The starting design is an 88-residue helical minibinder modelled against a resolvase HTH domain-containing protein from Lachnospiraceae.

Target sequence: MEYNPKSVQLYNNIREYAAAGYSKREIAKILHCGRNTVTKYLNGDYESLCKRDYRSGMDQFYDDIIKELNAGVSRKDVYCHLLKKGYMGKH

Starting binder: SAYDHMMQAANFLLWVGKDVAEDSDDKEERKIVKNWLKMLLKNLKNALKMLKDDVEYDPENKEEYLKRMKAVRKAIKEAKSLIKKLSQ

All structures and binding outcomes here are computed predictions, with no measurements behind them. Binder Phe12, Leu13 and Trp36 cover a hydrophobic surface that includes target Phe61, Ile65, Tyr79 and Leu82. Further along, helices 1 and 2 flank target Tyr54, and the end of helix 2 reaches target Pro5 and Lys6. Each design mutates the current lead, the best binder so far, beginning with this one.

Design 1. Are Tyr3Phe and Met39His together favourable or unfavourable for binding?

Result: Favourable, by prediction, and both pass into the new lead. Met39 in helix 2 touches only target Met58, whereas histidine also reaches target Phe61 and Tyr62. In helix 1, Phe3 rests against target Tyr54, which tyrosine only grazes. Ring packing at either site could explain the gain.

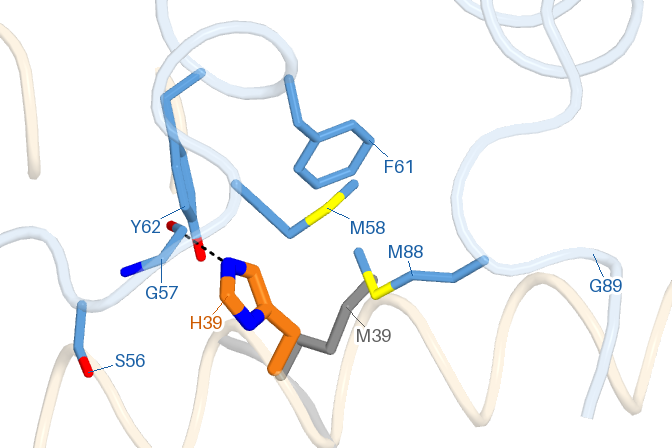
Met39His near target Met58, Phe61 and Tyr62, with the old side chain gray, the new one orange and target residues blue. Each close-up shows one of several predicted models, with close polar atoms joined by dashes; the description keeps to bonds found in a majority of the models.

Design 2. What do Met6Tyr, Val33Tyr, Trp36Phe and Tyr65Gln do to the interaction?

Result: They loosen it in the model. Phe36 lacks tryptophan's ring NH, losing the hydrogen bond to the target Tyr87 backbone, and no longer reaches target Tyr79, Leu82, Leu83 or Met88. Gln65 in helix 3 drops a hydrogen bond to target Arg52. Both new tyrosines keep the old contacts, so the losses are the likelier cause.

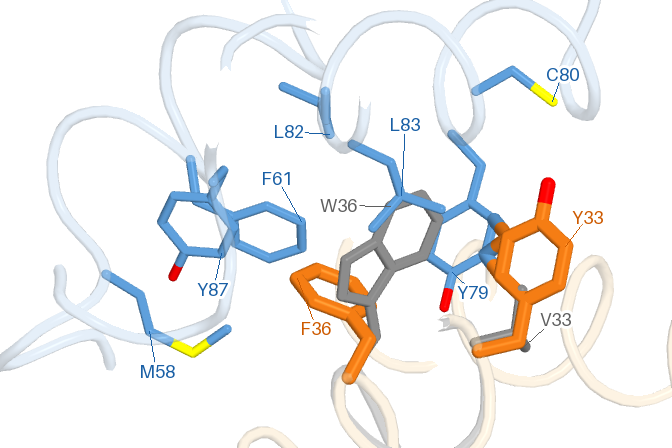
Trp36Phe and Val33Tyr with target Phe61, Tyr79 and Tyr87.

Design 3. Do Ile32Trp, Asn35Leu, Ala47Leu and Tyr57Leu improve binding?

Result: No, these helix 2 mutations make predicted binding worse. Leu35 cannot reproduce asparagine's hydrogen bond to the target Met88 backbone, and Leu57 keeps target Lys6 but loses target Pro5 and Gln9. Trp32 trades target Leu83 for Met88, while Leu47 finds no new partner, so little seems to offset the losses.

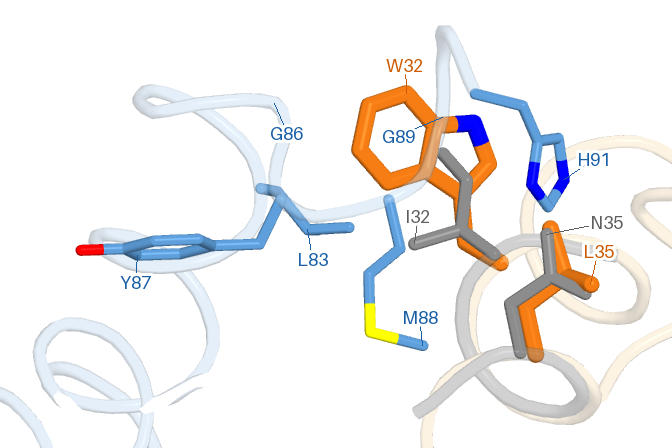
Ile32Trp and Asn35Leu beside target Leu83 and Met88.

Design 4. With Lys31Glu and Met50Gln, would the binder hold the target more firmly?

Result: No, it is expected to hold about as firmly, and the lead stays. Gln50 in helix 2 remains against target Tyr54 and adds hydrogen bonds to target Asn4 and the target Asp53 backbone. These may only repay the cost of taking an amide out of water. Neither residue at position 31 makes a lasting contact.

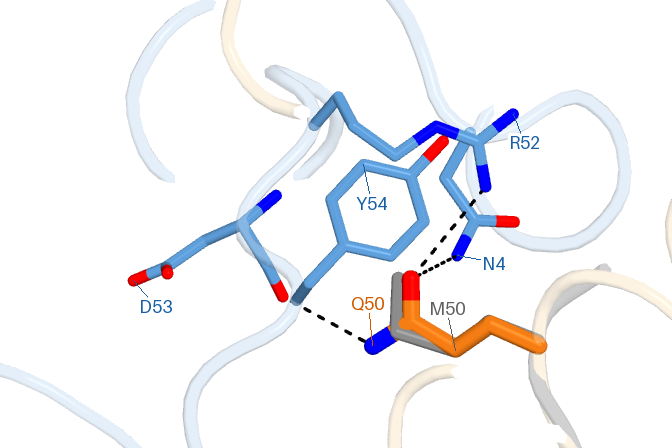
Met50Gln among target Asn4, Asp53 and Tyr54.

Design 5. What is the likely effect of Leu13Phe, Leu40Pro, Asn46Asp and Arg68Gly?

Result: A predicted loss in binding. Phe13 adds target Tyr62 to its neighbours, but adjacent binder Phe12 loses target Leu69. The other positions make little contact before or after. Proline within helix 2 and glycine within helix 3 may destabilize the binder itself.

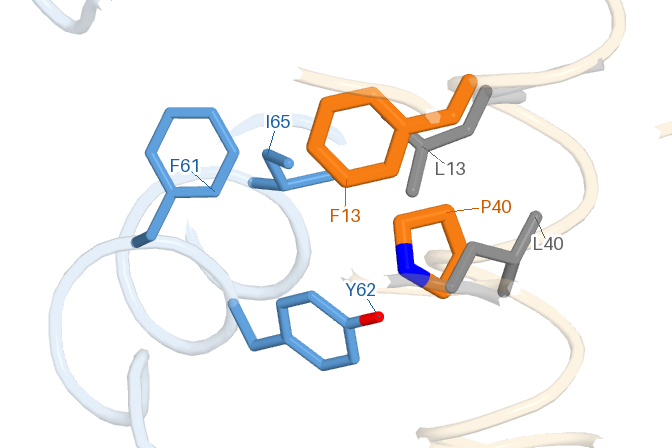
Leu13Phe and Leu40Pro with target Phe61, Tyr62 and Ile65.

Design 6. Is the set Ala2Met, Phe3Tyr, Gln8Asn and Trp15Glu favourable or unfavourable?

Result: Unfavourable, as computed. In helix 1, Gln8 hydrogen-bonds to target Asn70 and lies against target Leu69; the shorter asparagine loses that bond and most of the packing. Met2 loses target Arg52, while Tyr3 and Glu15 stay on target Tyr54 and Arg75, respectively. Reduced reach at position 8 is one plausible cause.

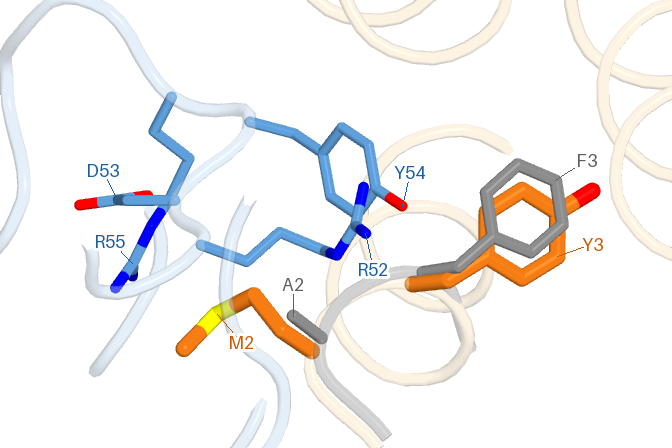
Ala2Met and Phe3Tyr near target Arg52 and Tyr54.

Design 7. How do Leu13Met, Trp36Val, Asn46Tyr and Asp58Ile affect the interaction?

Result: They greatly loosen the predicted interaction. The binder cannot be placed reliably, so its new contacts are unknown. In the current lead, Leu13 and Trp36 share target Phe61, and valine is probably too small to fill tryptophan's space, though any of the mutations may contribute.

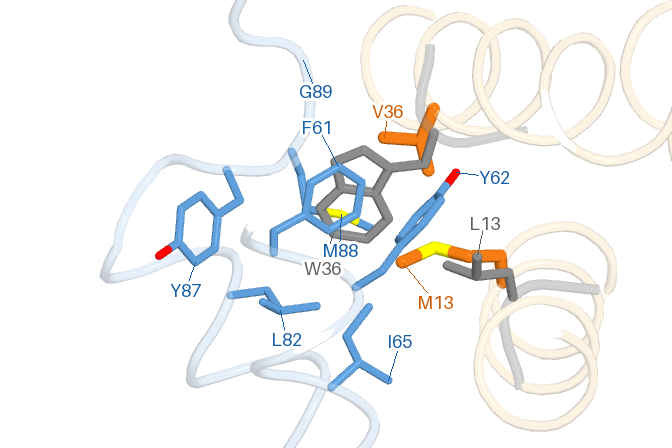
Trp36Val and Leu13Met with target Phe61, Ile65, Leu82 and Tyr87.

Design 8. Does pairing Met50Gln with Tyr57Phe improve binding?

Result: No, the prediction is roughly neutral, and the lead is unchanged. Phe57 keeps tyrosine's contacts with target Pro5, Lys6 and Gln9, suggesting that the hydroxyl is dispensable. Gln50 again bonds to the target Asp53 backbone without evident benefit.

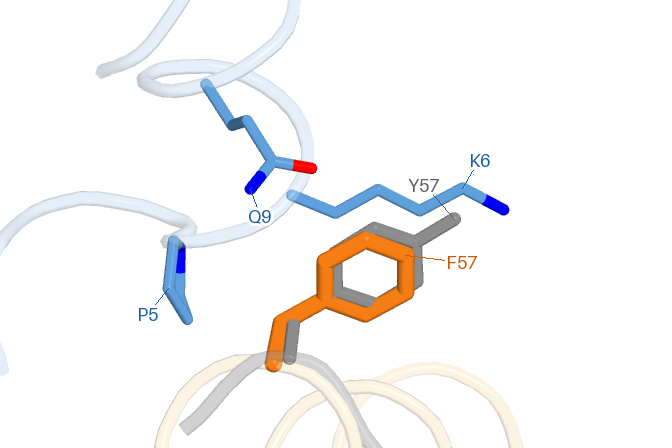
Tyr57Phe beside target Pro5, Lys6 and Gln9.

Design 9. Would Phe3Met, Ala9Arg, Leu13Pro and Val33Ala give a firmer hold?

Result: No, the modelled hold is far weaker, and no trustworthy placement emerges. In the current lead, Ala9 faces target Tyr62, Leu13 meets target Phe61 and Ile65, and Val33 touches target Tyr79. A bulky charge, a mid-helix proline and a shortened side chain could each disturb this hydrophobic face.

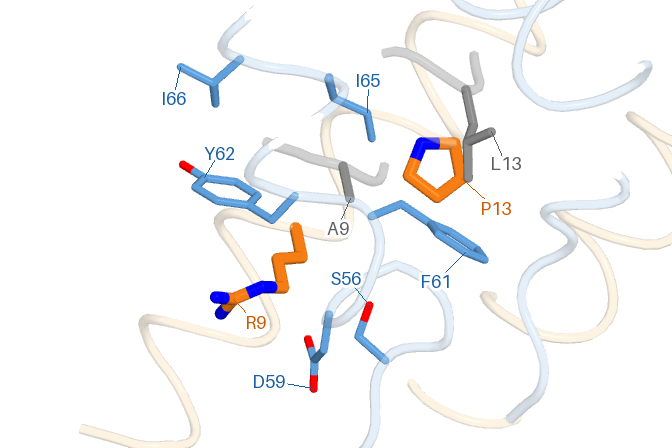
Ala9Arg and Leu13Pro with target Phe61, Tyr62 and Ile65.

Design 10. What is likely to follow from Met6Leu, Trp36Phe, Met50Tyr and Arg68His?

Result: No real change in predicted binding, so none is kept. Phe36 again loses the bond to target Tyr87. However, Leu6 adds target Tyr62, Tyr50 spreads across target Asn4, Arg52 and Tyr54, and His68 removes a like charge near target Arg52. These changes may compensate for the smaller ring at position 36.

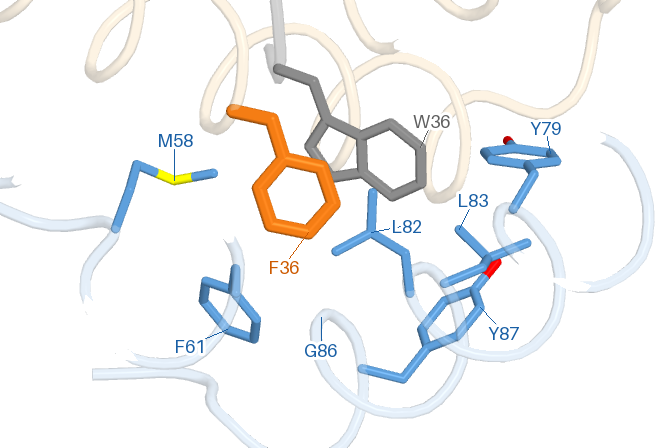
Trp36Phe among target Met58, Phe61, Leu82 and Tyr87.

Design 11. Are Phe3Tyr, His5Glu, His39Met and Glu64Met favourable or unfavourable?

Result: Neither; they look neutral in the model, and the lead stands. Reverting positions 3 and 39 reduces contact with target Tyr54 and Tyr62, while Glu5 in helix 1 gains a salt bridge to target Arg55. The effects may cancel. Position 64 stays off the interface.

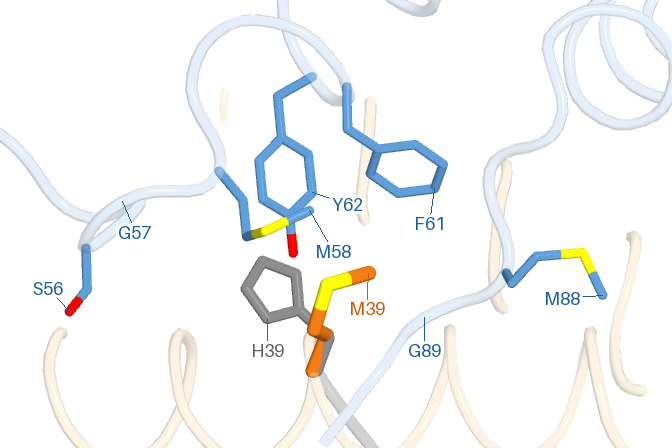
His39Met near target Met58, Phe61 and Tyr62.

Design 12. What do Leu13Lys and Val16Ile do to the interaction?

Result: They are predicted to loosen it. Lys13 forms a salt bridge with target Asp59 but gives up leucine's contacts with target Phe61 and Ile65, and binder Trp36 loses its hydrogen bond. Ile16 touches target Tyr79 as valine does. The charge pair appears to be a poor exchange for hydrophobic packing.

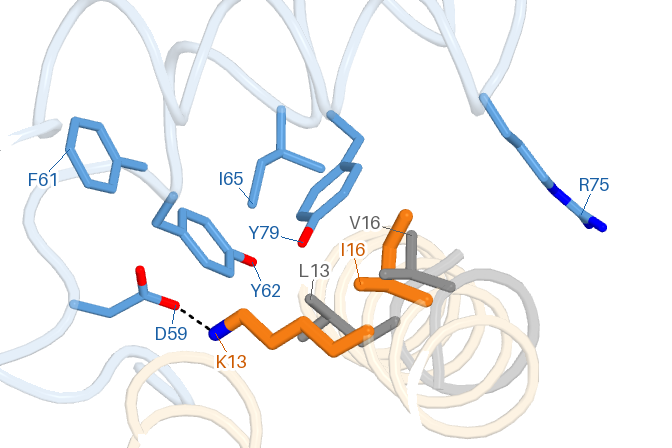
Leu13Lys and Val16Ile with target Asp59, Phe61, Ile65 and Tyr79.

Design 13. Do Ala9Pro, Asn43Ser, Met50Gln and Tyr57Phe improve binding?

Result: Yes, predicted binding improves, and this becomes the current lead. Alanine at position 9 touches only target Tyr62, while proline's ring also reaches target Ile65 and Ile66. Ser43 keeps the hydrogen bond to target Tyr62 but loses target Arg55 and Ser56. Since the other two mutations are neutral together in design 8, Pro9 is a plausible source of the gain, despite proline's usual cost in a helix, but it is not tested alone.

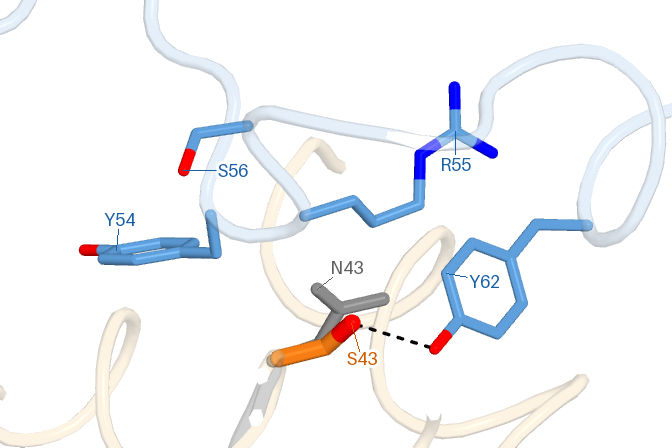
Asn43Ser near target Arg55, Ser56 and Tyr62.

Design 14. Would the binder hold on more firmly with His5Glu, Ile32Phe, Ser43Asn and Ala47Met?

Result: Yes, more firmly in the model, and all four enter the lead. Phe32 retains target Leu83 and Gly89 and adds target Gly86 and Tyr87; a flat ring may suit the accessible backbone of this loop. Asn43 adds a hydrogen bond to the backbone of target Tyr54, a residue Met47 touches as alanine does. Glu5 only skims target Arg55 and Ile66. The credit cannot be assigned to one mutation.

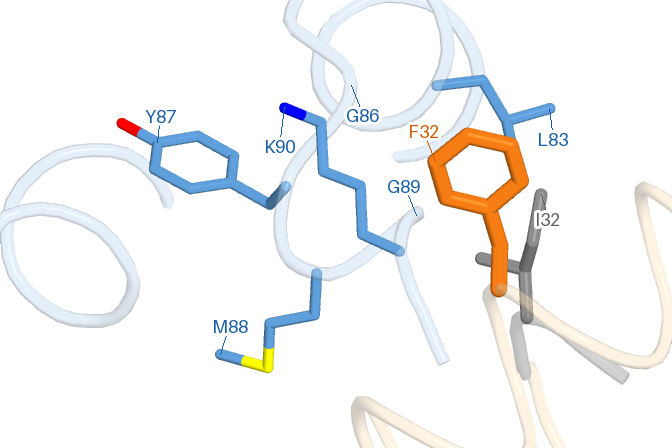
Ile32Phe beside target Leu83, Gly86, Tyr87 and Gly89.

Design 15. What is the likely effect of Val33Tyr, Asn46Val, Asp54Thr and Phe57Gln?

Result: A large loss in predicted binding, with no dependable model of the complex. The mutations remove the Asn46 amide that bonds to the target Tyr54 backbone, the Asp54 charge that pairs with target Arg52, and the ring lying over target Pro5. Together these losses may release this end of helix 2.

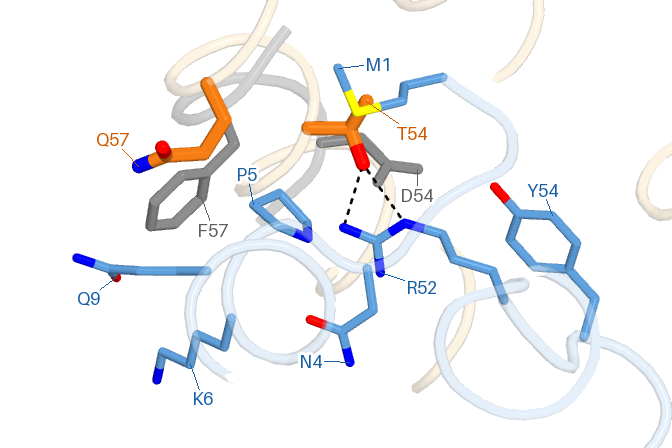
Phe57Gln and Asp54Thr with target Pro5, Lys6, Gln9 and Arg52.

Design 16. Are Ala2Pro, Gln8Leu, Gln50Met and Phe57Glu favourable or unfavourable?

Result: Strongly unfavourable, by prediction. Pro2 loses the backbone hydrogen bond to target Glu2, Leu8 the bond to target Asn70, and Met50 those to target Asn4, Arg52 and Asp53. Glu57 leaves the target Pro5 patch for target Lys40 and Tyr41, suggesting a shifted pose whose new polar contacts do not cover the losses.

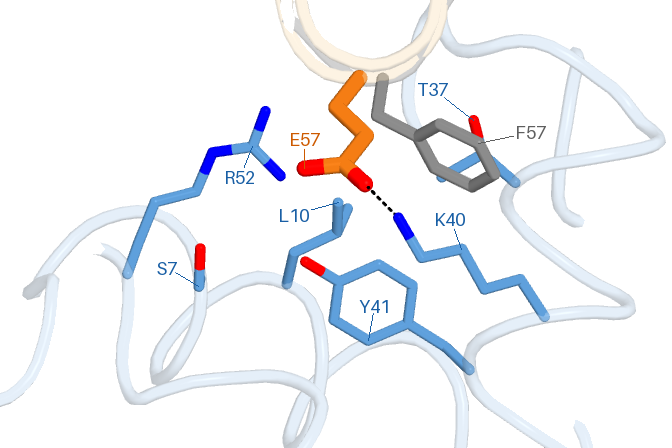
Phe57Glu near target Leu10, Lys40 and Tyr41, with the old binder laid onto the new pose.

Design 17. How do Phe3Tyr, Met6Tyr, Glu29Ile and Asn46Phe affect the interaction?

Result: They loosen the computed interaction considerably. Ile29 in helix 2 cannot keep glutamate's hydrogen bond to target Tyr79. The new rings all gather at target Tyr54, while binder Gln8, Phe12 and Leu13 lose target Asn70, Leu82 and Phe61, respectively. Crowding at one end may unseat helix 1.

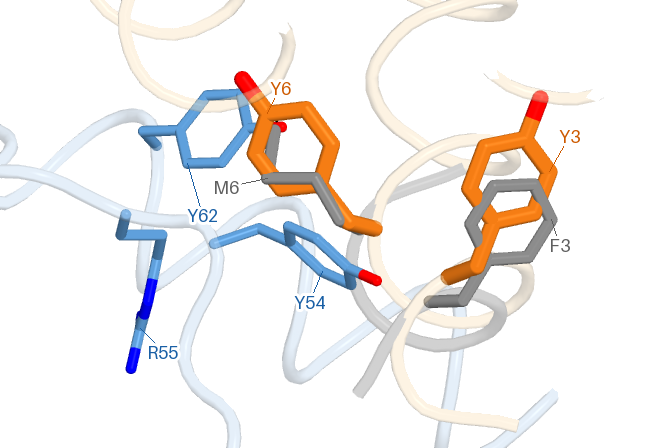
Met6Tyr and Phe3Tyr with target Tyr54, Arg55 and Tyr62.

Design 18. Do Gln8Asn, Val33Leu, Leu51Thr and Asp53Glu improve binding?

Result: No, they worsen predicted binding. Asn8 loses target Leu69 and Asn70, echoing design 6. Leu33 still meets target Tyr79, Thr51 remains marginal, and Glu53 preserves the salt bridge to target Lys6, leaving the shortened residue 8 as the main suspect.

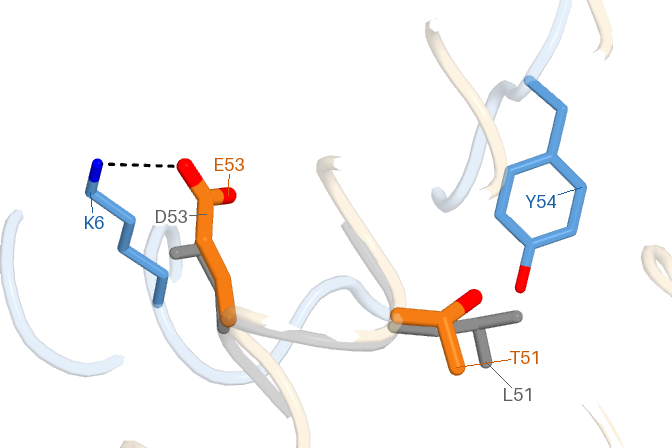
Asp53Glu and Leu51Thr near target Lys6 and Tyr54.

The best binder overall is design 14, predicted to bind far better than the start. Its net mutations are Tyr3Phe, His5Glu, Ala9Pro, Ile32Phe, Met39His, Ala47Met, Met50Gln and Tyr57Phe.

Final binder: SAFDEMMQPANFLLWVGKDVAEDSDDKEERKFVKNWLKHLLKNLKNMLKQLKDDVEFDPENKEEYLKRMKAVRKAIKEAKSLIKKLSQ

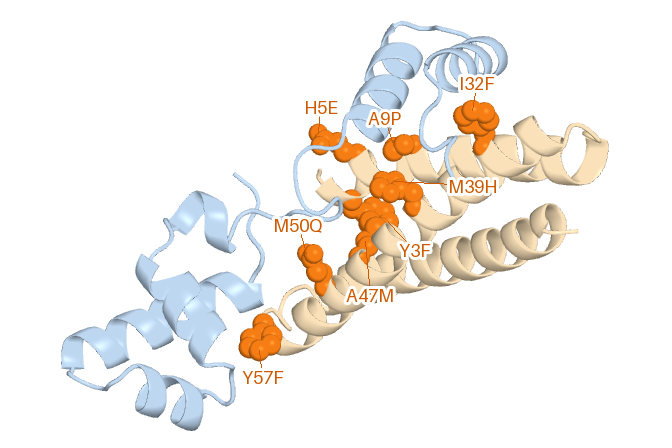
The final complex, with the target pale blue, the binder pale orange and side chains that differ from the start as orange spheres.

The predictions favour a hydrophobic centre, with binder Phe12, Leu13 and Trp36 covering target Phe61, Ile65, Tyr79 and Leu82. Phe12 is never varied, and phenylalanine at 36 is tolerated in only one combination. Around this centre, the improved designs carry compact Pro9 against target Tyr62 and Ile65, a histidine ring at 39 beside the target's aromatics, and Phe32 on the target loop, although none is tested alone.

At the edges, the models favour polar groups with enough reach: Gln8 to target Asn70, Glu29 to target Tyr79, a hydrogen-bonding residue at 43 for target Tyr62, and acids at 53 and 54 for target Lys6 and Arg52. Position 57 suits either phenylalanine or tyrosine. The predictions argue against losing that ring, placing a charge at 13, putting proline at 13 or 40, or crowding several new aromatics around target Tyr54. Every design that replaces binder Gln8, Leu13, Val33 or Asn46 fares worse, always alongside other mutations, so those residues are sensible ones to preserve.